Side-chain changes in a minibinder against an actinomycete cupin

Our target is a cupin from Actinomycetes, possibly one domain of the protein: MTDHPAVTQVDALAAELLAEAGTHHSRRASRTLVTGTSQRATLIALSEGAELAEHDSPPAATLFVVTGTVRLHTHDDGAILAAGQLTSVPSERHGLIALTDAAVLLTVALR

We start from this helical minibinder of 76 residues: SNQDVVRILQKLLKIYSGDPEAVEVIKKLIKMAKESKDEPNVLAEKVMKRLDDLGDPDFAFIATQLGVAYFKIAEQ

This is the structural model for those sequences.
Amino acid sequence: MTDHPAVTQVDALAAELLAEAGTHHSRRASRTLVTGTSQRATLIALSEGAELAEHDSPPAATLFVVTGTVRLHTHDDGAILAAGQLTSVPSERHGLIALTDAAVLLTVALR
Amino acid sequence: SNQDVVRILQKLLKIYSGDPEAVEVIKKLIKMAKESKDEPNVLAEKVMKRLDDLGDPDFAFIATQLGVAYFKIAEQ
């Protein structure tokens, strides 16, 4: 036994998910890496121009950009995030658009 | 028995009523939940896994909303 089974190589998986997104009609793909009763972590790949629609935020969430560049926007504002950058997700309605092929890690507290 | 999971899914069905693909998925999950013999916590996790397994971030977000609603109730 060489590797712990719960350890994910996120950069390699992001590349795999971007390939899946490129073949999917929505141009998006995801994989939930951590699940349970208290928290979740989901890796999301978006082909350039693909969007996540505006939704109310989960109670506590962070967004980390693994590769590429995205724009996180509300009605009045927007922030561009590149690989290696992390933000808390706003509590008001927001949306996300991929400015390049991009992969982001969304973490959420459930309680 | 499994009414909490069903009620949360019914609320999500209304929220996503403008998305025909989401409506179809959620309706199937409501049927599964109504017919399930699993304990409610097990059922909630199975529904979330079914949503996650679709590989679509919209459904992963629906799974997150289910988890927030269900496991918040379980604290009470």
């Amino acid at each position: 036994m060489t590797d712990h089974p719960a350890v994910t190589q996120v950069d390699a998986l992001a590349a795999e998910l971007l390939a899946e997104a490129g073949t999917h009609h929505s141009r998006r793909a995801s994989r939930t890496l951590v699940t349970g009763t208290s928290q979740r972590a989901t890796l999301i790949a978006l082909s350039e121009g693909a969007e996540l629609a505006e939704h109310d935020s989960p109670p506590a969430a962070t967004l980390f950009v693994v590769t590429g560049t995205v724009r996180l926007h509300t009605h009045d504002d927007g922030a561009i995030l590149a690989a290696g950058q992390l933000t808390s997700v706003p509590s008001e309605r927001h949306g996300l658009i991929a400015l390049t092929d991009a992969a982001v890690l969304l973490t959420v507290a459930l309680r | 028995s499994n009414q909490d999971v069903v009620r949360i899914l019914q609320k999500l069905l209304k929220i996503y009523s403008g998305d025909p693909e989401a409506v179809e998925v959620i309706k199937k999950l409501i049927k599964m939940a109504k017919e399930s013999k699993d304990e409610p916590n097990v059922l909630a996790e199975k529904v979330m896994k079914r949503l996650d397994d679709l590989g679509d971030p919209d459904f992963a977000f629906i799974a997150t909303q289910l988890g927030v609603a269900y496991f918040k109730i379980a604290e009470q």

The site runs across the target's strands and neighbouring loops. It offers hydrophobic side chains, including Ile44, Leu52, Val108 and Leu110, and positive charges at Arg28, Arg40 and Arg111. The binder faces it mainly with helices 3 and 4 and the loop between them.

Every structure and effect on binding here is computed by a predictive model, not measured. Each step mutates the best design so far, which we call the template, and is compared with it.

We begin with the binder's Phe71 to Thr, in helix 4, and predicted binding is essentially unchanged. The ring rests on target Thr37, whereas threonine meets target Arg111, and binder Val68 loses touch with target Leu110. The gains and losses may cancel, and we keep the template.

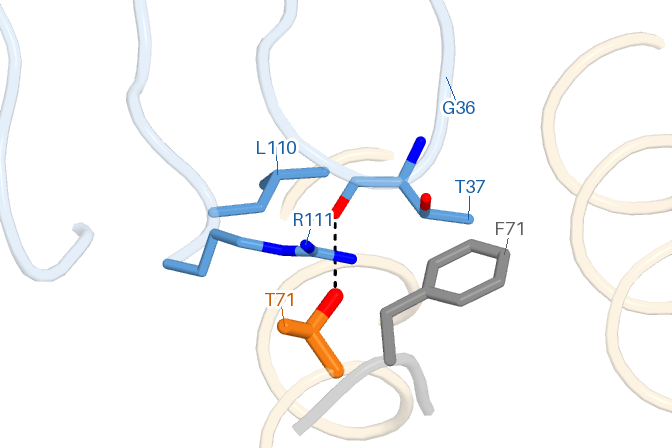
Phe71 to Thr, with the old side chain gray, the new one orange, and target residues, including Thr37 and Arg111, blue. The close-ups each come from a single predicted structure, whose polar contacts are dashed; the text counts only contacts that most of the models share.

Next come Gly55 to Thr in the binder's loop and Thr64 to Tyr in helix 4. Predicted binding is weaker. Position 55 keeps its backbone hydrogen bond to target Ser30. Tyrosine reaches target Pro58 and Leu110 but gives up the hydrogen bond to Arg40, and binder Asp52 loses its bond to target Thr32. Those polar losses may outweigh the added packing, though we cannot blame either mutation alone.

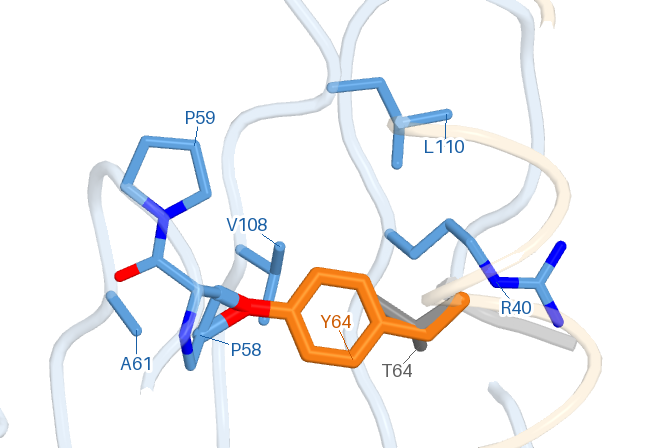
Thr64 to Tyr, near target Arg40, Pro58, Val108 and Leu110.

In the binder's helix 3, Asp52 to Phe is predicted to diminish binding greatly. Aspartate hydrogen-bonds to target Thr32 and forms a salt bridge with Arg40. A phenyl ring can do neither, which is a likely cause, although this variant cannot be placed reliably on the target.

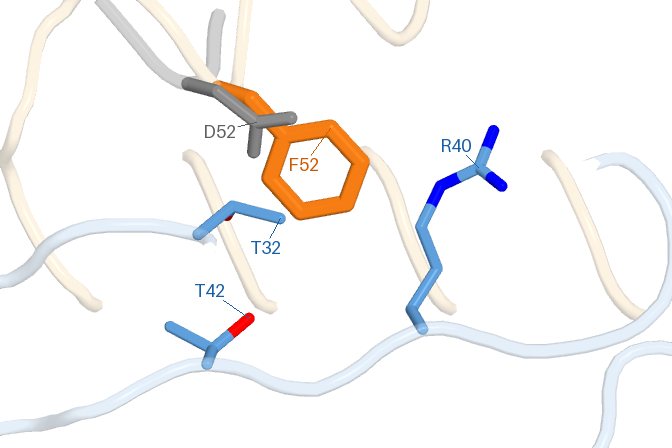
Asp52 to Phe, with target Thr32, Arg40 and Thr42.

Now we pair the binder's Met48 to Trp, in helix 3, with Phe71 to Asp, and predicted binding weakens. Methionine lies against target Arg40, while tryptophan only grazes the target loop from Thr35 to Thr37. The new aspartate gains a salt bridge to target Arg111, but binder Val68 leaves target Leu110. Lost packing may be the cost, though the two effects are entangled.

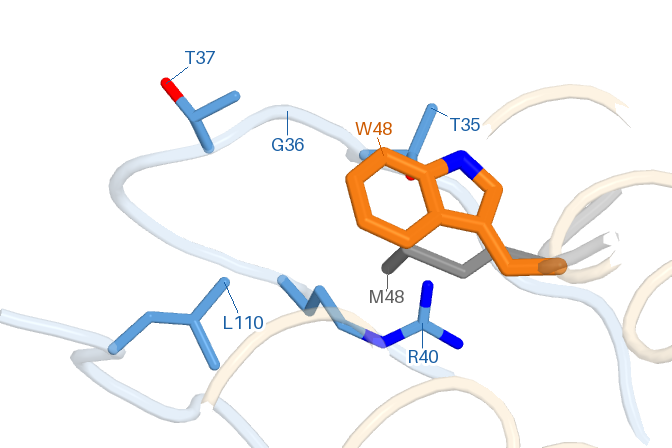
Met48 to Trp, beside target Thr35, Gly36, Thr37 and Arg40.

With Ala60 to Tyr, in the binder's helix 4, predicted binding is far weaker. Alanine's backbone hydrogen-bonds to target Arg40. Tyrosine replaces that bond with packing against target Arg40, Thr42 and Leu106. More contact need not help: the bulky ring may disturb how the arginine sits.

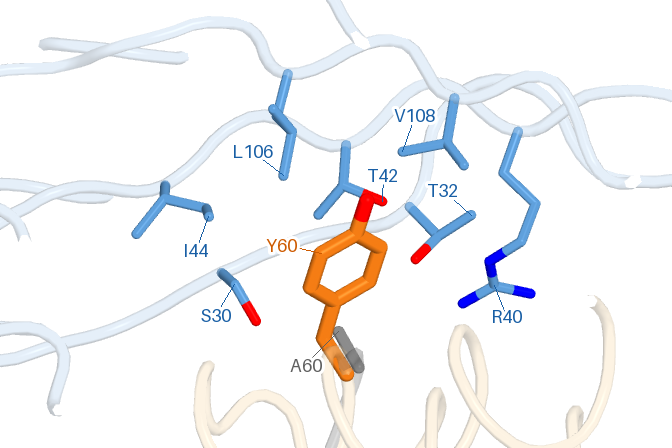
Ala60 to Tyr, among target Arg40, Thr42 and Leu106.

The binder's Asp52 to Tyr is predicted to diminish binding sharply. We have no trustworthy arrangement of the complex to inspect, but a hydroxyl on a large neutral ring is presumably a poor substitute for the compact carboxylate linking target Thr32 and Arg40.

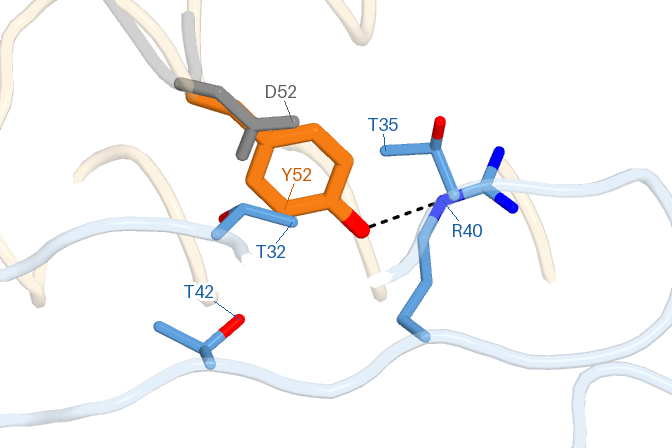
Asp52 to Tyr, with target Thr32, Thr35, Arg40 and Thr42.

At the start of the binder's helix 4, Pro57 to Val gives weaker predicted binding. Proline nestles against target Arg28, Ala29, Ser30, Ile44 and Leu52, and valine misses Ser30 and Leu52. The salt bridge from binder Asp56 to target Arg28 also goes, suggesting that the rigid ring both fills this spot and positions the preceding loop.

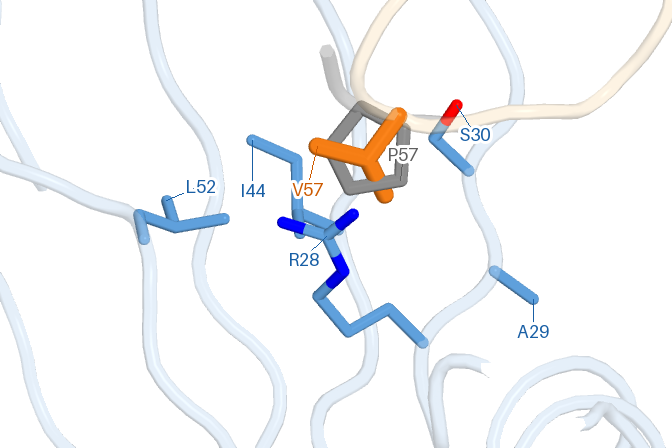
Pro57 to Val, facing target Arg28, Ala29, Ser30, Ile44 and Leu52.

Further along that helix, Thr64 to Asp is predicted to boost binding. A hydrogen bond to target Arg40 becomes a salt bridge, while contact with target Val108 survives. Binder Phe61 also picks up target Ile44 and Leu52, and binder Asp56 gains a backbone hydrogen bond to target Ser30, though binder Ala60 loses its bond to the arginine. Charge pairing plausibly drives the gain, and this variant becomes the template.

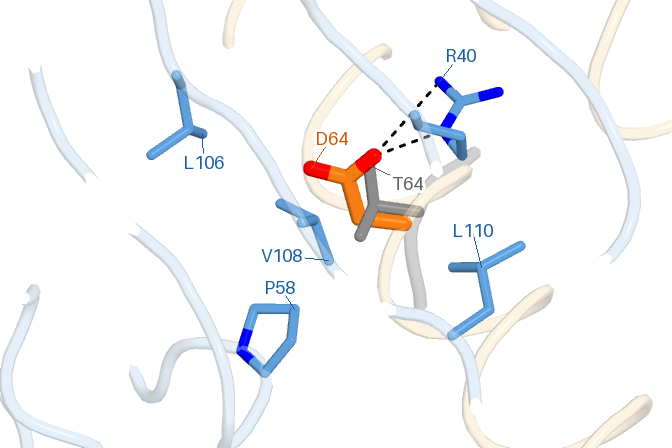
Thr64 to Asp, near target Arg40 and Val108.

The binder's Phe61 to Leu, also in helix 4, leaves predicted binding about level. The ring sits against target Ile44, Leu52, His55 and Leu106, a patch that leucine only skims. The contacts do not explain why this costs so little. Phenylalanine stays.

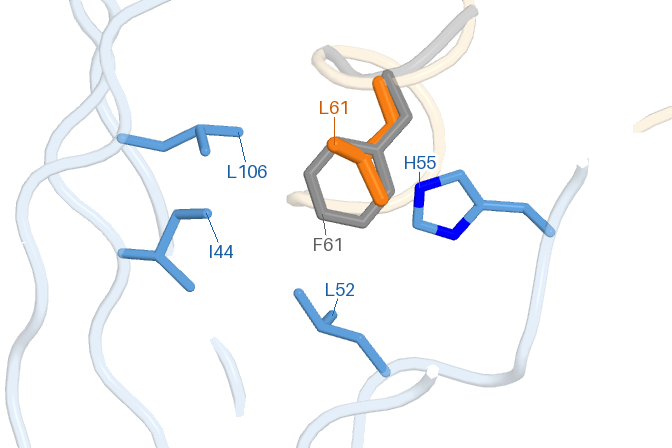
Phe61 to Leu, with target Ile44, Leu52, His55 and Leu106.

Predicted binding is much weaker after Val68 to Pro, within the binder's helix 4. Valine touches target Pro58 and Leu110. Proline hardly reaches that leucine, and binder Asp64 loses contact with target Val108. Lacking a backbone amide hydrogen, proline probably distorts the middle of this helix, however well it suits the beginning.

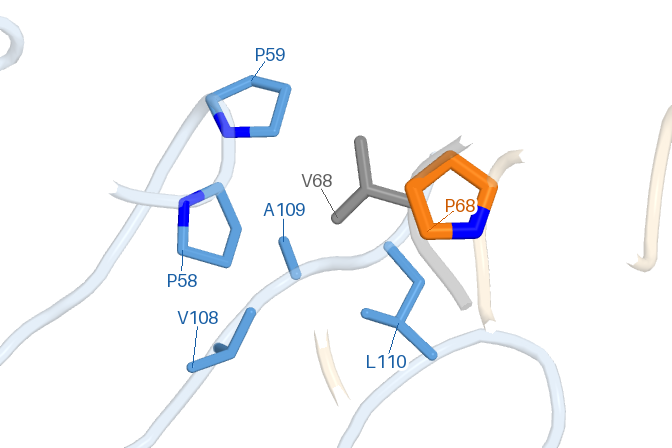
Val68 to Pro, near target Pro58, Val108 and Leu110.

Back in the binder's helix 3, Asp52 to His makes predicted binding far weaker. Histidine retains both the packing and the hydrogen bond with target Thr32, but the salt bridge to Arg40 is gone. Together with phenylalanine and tyrosine, this points to a need for negative charge, though all three replacements are also bulkier.

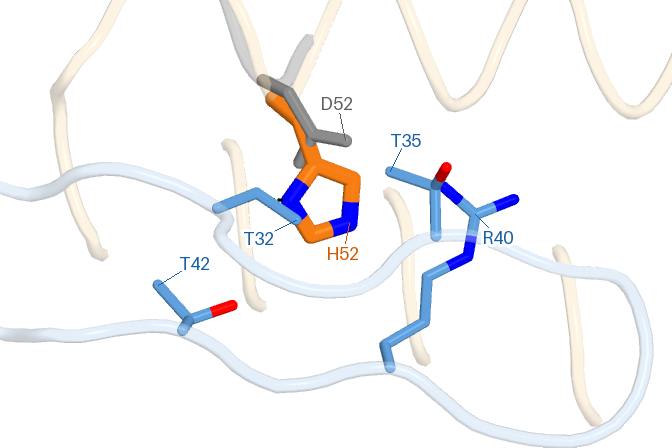
Asp52 to His, with target Thr32 and Arg40.

The binder's Val68 to Phe makes no appreciable difference to predicted binding. The ring keeps valine's contacts with target Pro58 and Leu110 and adds Pro59. There seems to be room for a larger hydrophobic group but little reward, so the template keeps valine.

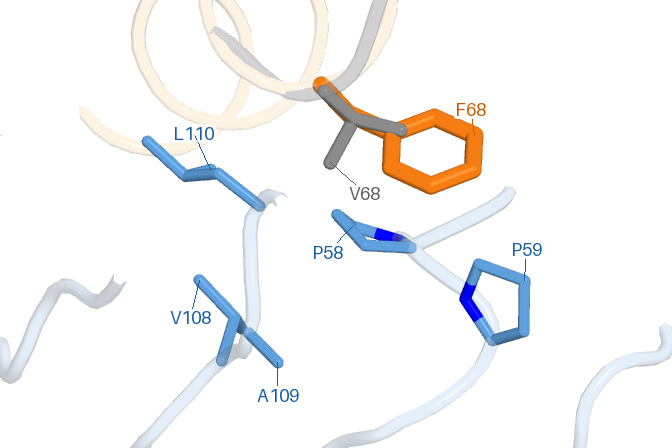
Val68 to Phe, beside target Pro58, Pro59 and Leu110.

Toward the end of the binder's helix 4, we combine Phe71 to Met with Glu75 to Asp, and predicted binding is stronger. Flexible methionine keeps the contact with target Thr37 and also reaches Leu110 and Arg111. Where glutamate simply lies against that arginine, the shorter aspartate forms a salt bridge. Either mutation or both could be responsible, and both enter the template.

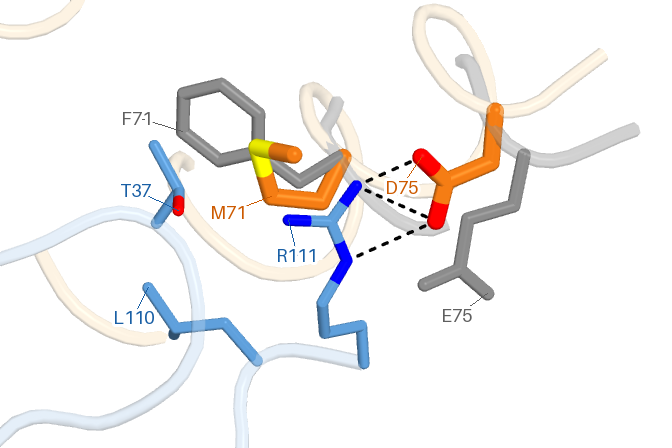
Phe71 to Met and Glu75 to Asp, with target Thr37, Leu110 and Arg111.

In the binder's loop, Asp56 to Asn holds predicted binding roughly steady. The neutral amide loses the salt bridge to target Arg28, while the backbone hydrogen bond to target Ser30 persists. That charge pair apparently contributes little here. The template is unchanged.

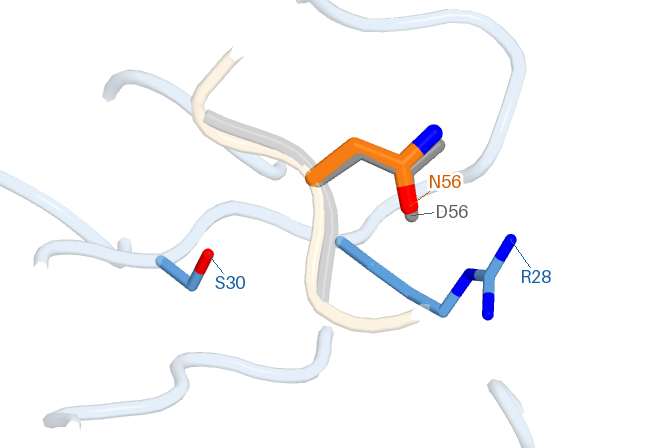
Asp56 to Asn, next to target Arg28 and Ser30.

Early in the binder's helix 4, Asp58 to Met is predicted to boost binding. A salt bridge to target Arg28 disappears, and methionine merely brushes target Arg28 and Leu52, so its own contacts do not explain the result. The benefit may be indirect: binder Ile15 now meets target His55, while binder Phe61 shifts from that histidine to target Glu54. We carry the mutation forward.

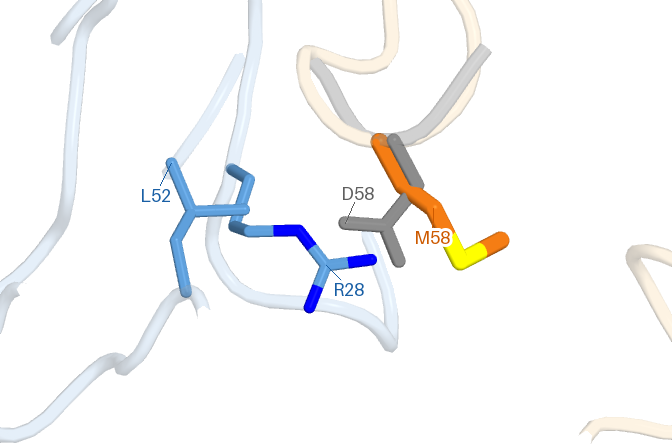
Asp58 to Met, near target Arg28 and Leu52.

Combining the binder's Met48 to Trp with Gly55 to Val gives far weaker predicted binding. In the template, methionine leans on target Arg40 and glycine pairs backbone to backbone with target Ser30. The variant has no dependable modelled position. Branched valine may strain the loop, or tryptophan may fit poorly, but this step cannot separate the two.

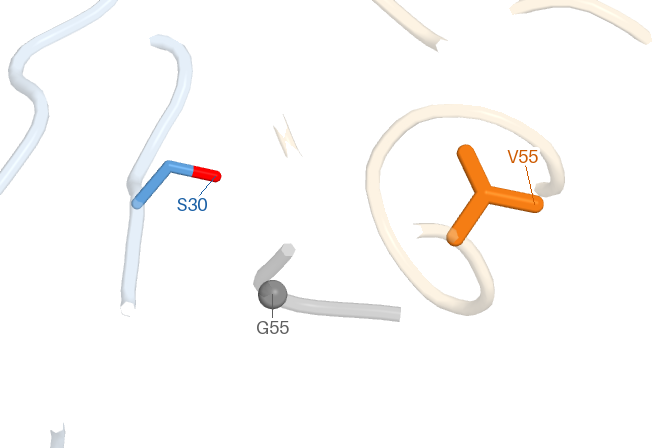
Gly55 to Val beside target Ser30, with the variant laid onto the template's pose.

The best design overall carries Asp58 to Met, Thr64 to Asp, Phe71 to Met and Glu75 to Asp. Its modelled interface is confident, and its predicted binding is far stronger than that of the start.

Here is its sequence: SNQDVVRILQKLLKIYSGDPEAVEVIKKLIKMAKESKDEPNVLAEKVMKRLDDLGDPMFAFIADQLGVAYMKIADQ

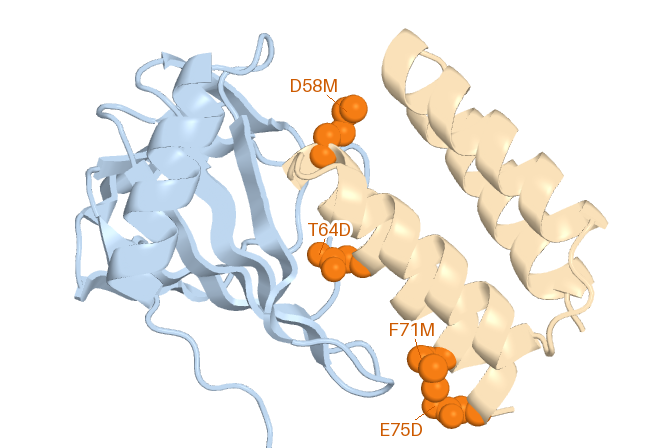
The whole final complex, with the target pale blue, the binder pale orange, and side chains that differ from the start as orange spheres.

So what does this target want? The predictions favor short acidic side chains at binder positions 52 and 64, both paired with target Arg40. They favor Pro57 against the target's strands, a small residue at 60 and a helix-compatible hydrophobic one at 68, while 61 accepts phenylalanine or leucine. The binder's Met71 and Asp75 are favored as a pair, near target Leu110 and Arg111. Salt bridges to target Arg28 seem individually dispensable, and methionine is preferred to aspartate at binder position 58.

On the binder, the predictions argue against rings at 52, tyrosine at 60, valine at 57 and proline at 68. They also support keeping Met48 and Gly55, more tentatively, because those residues change only alongside other mutations.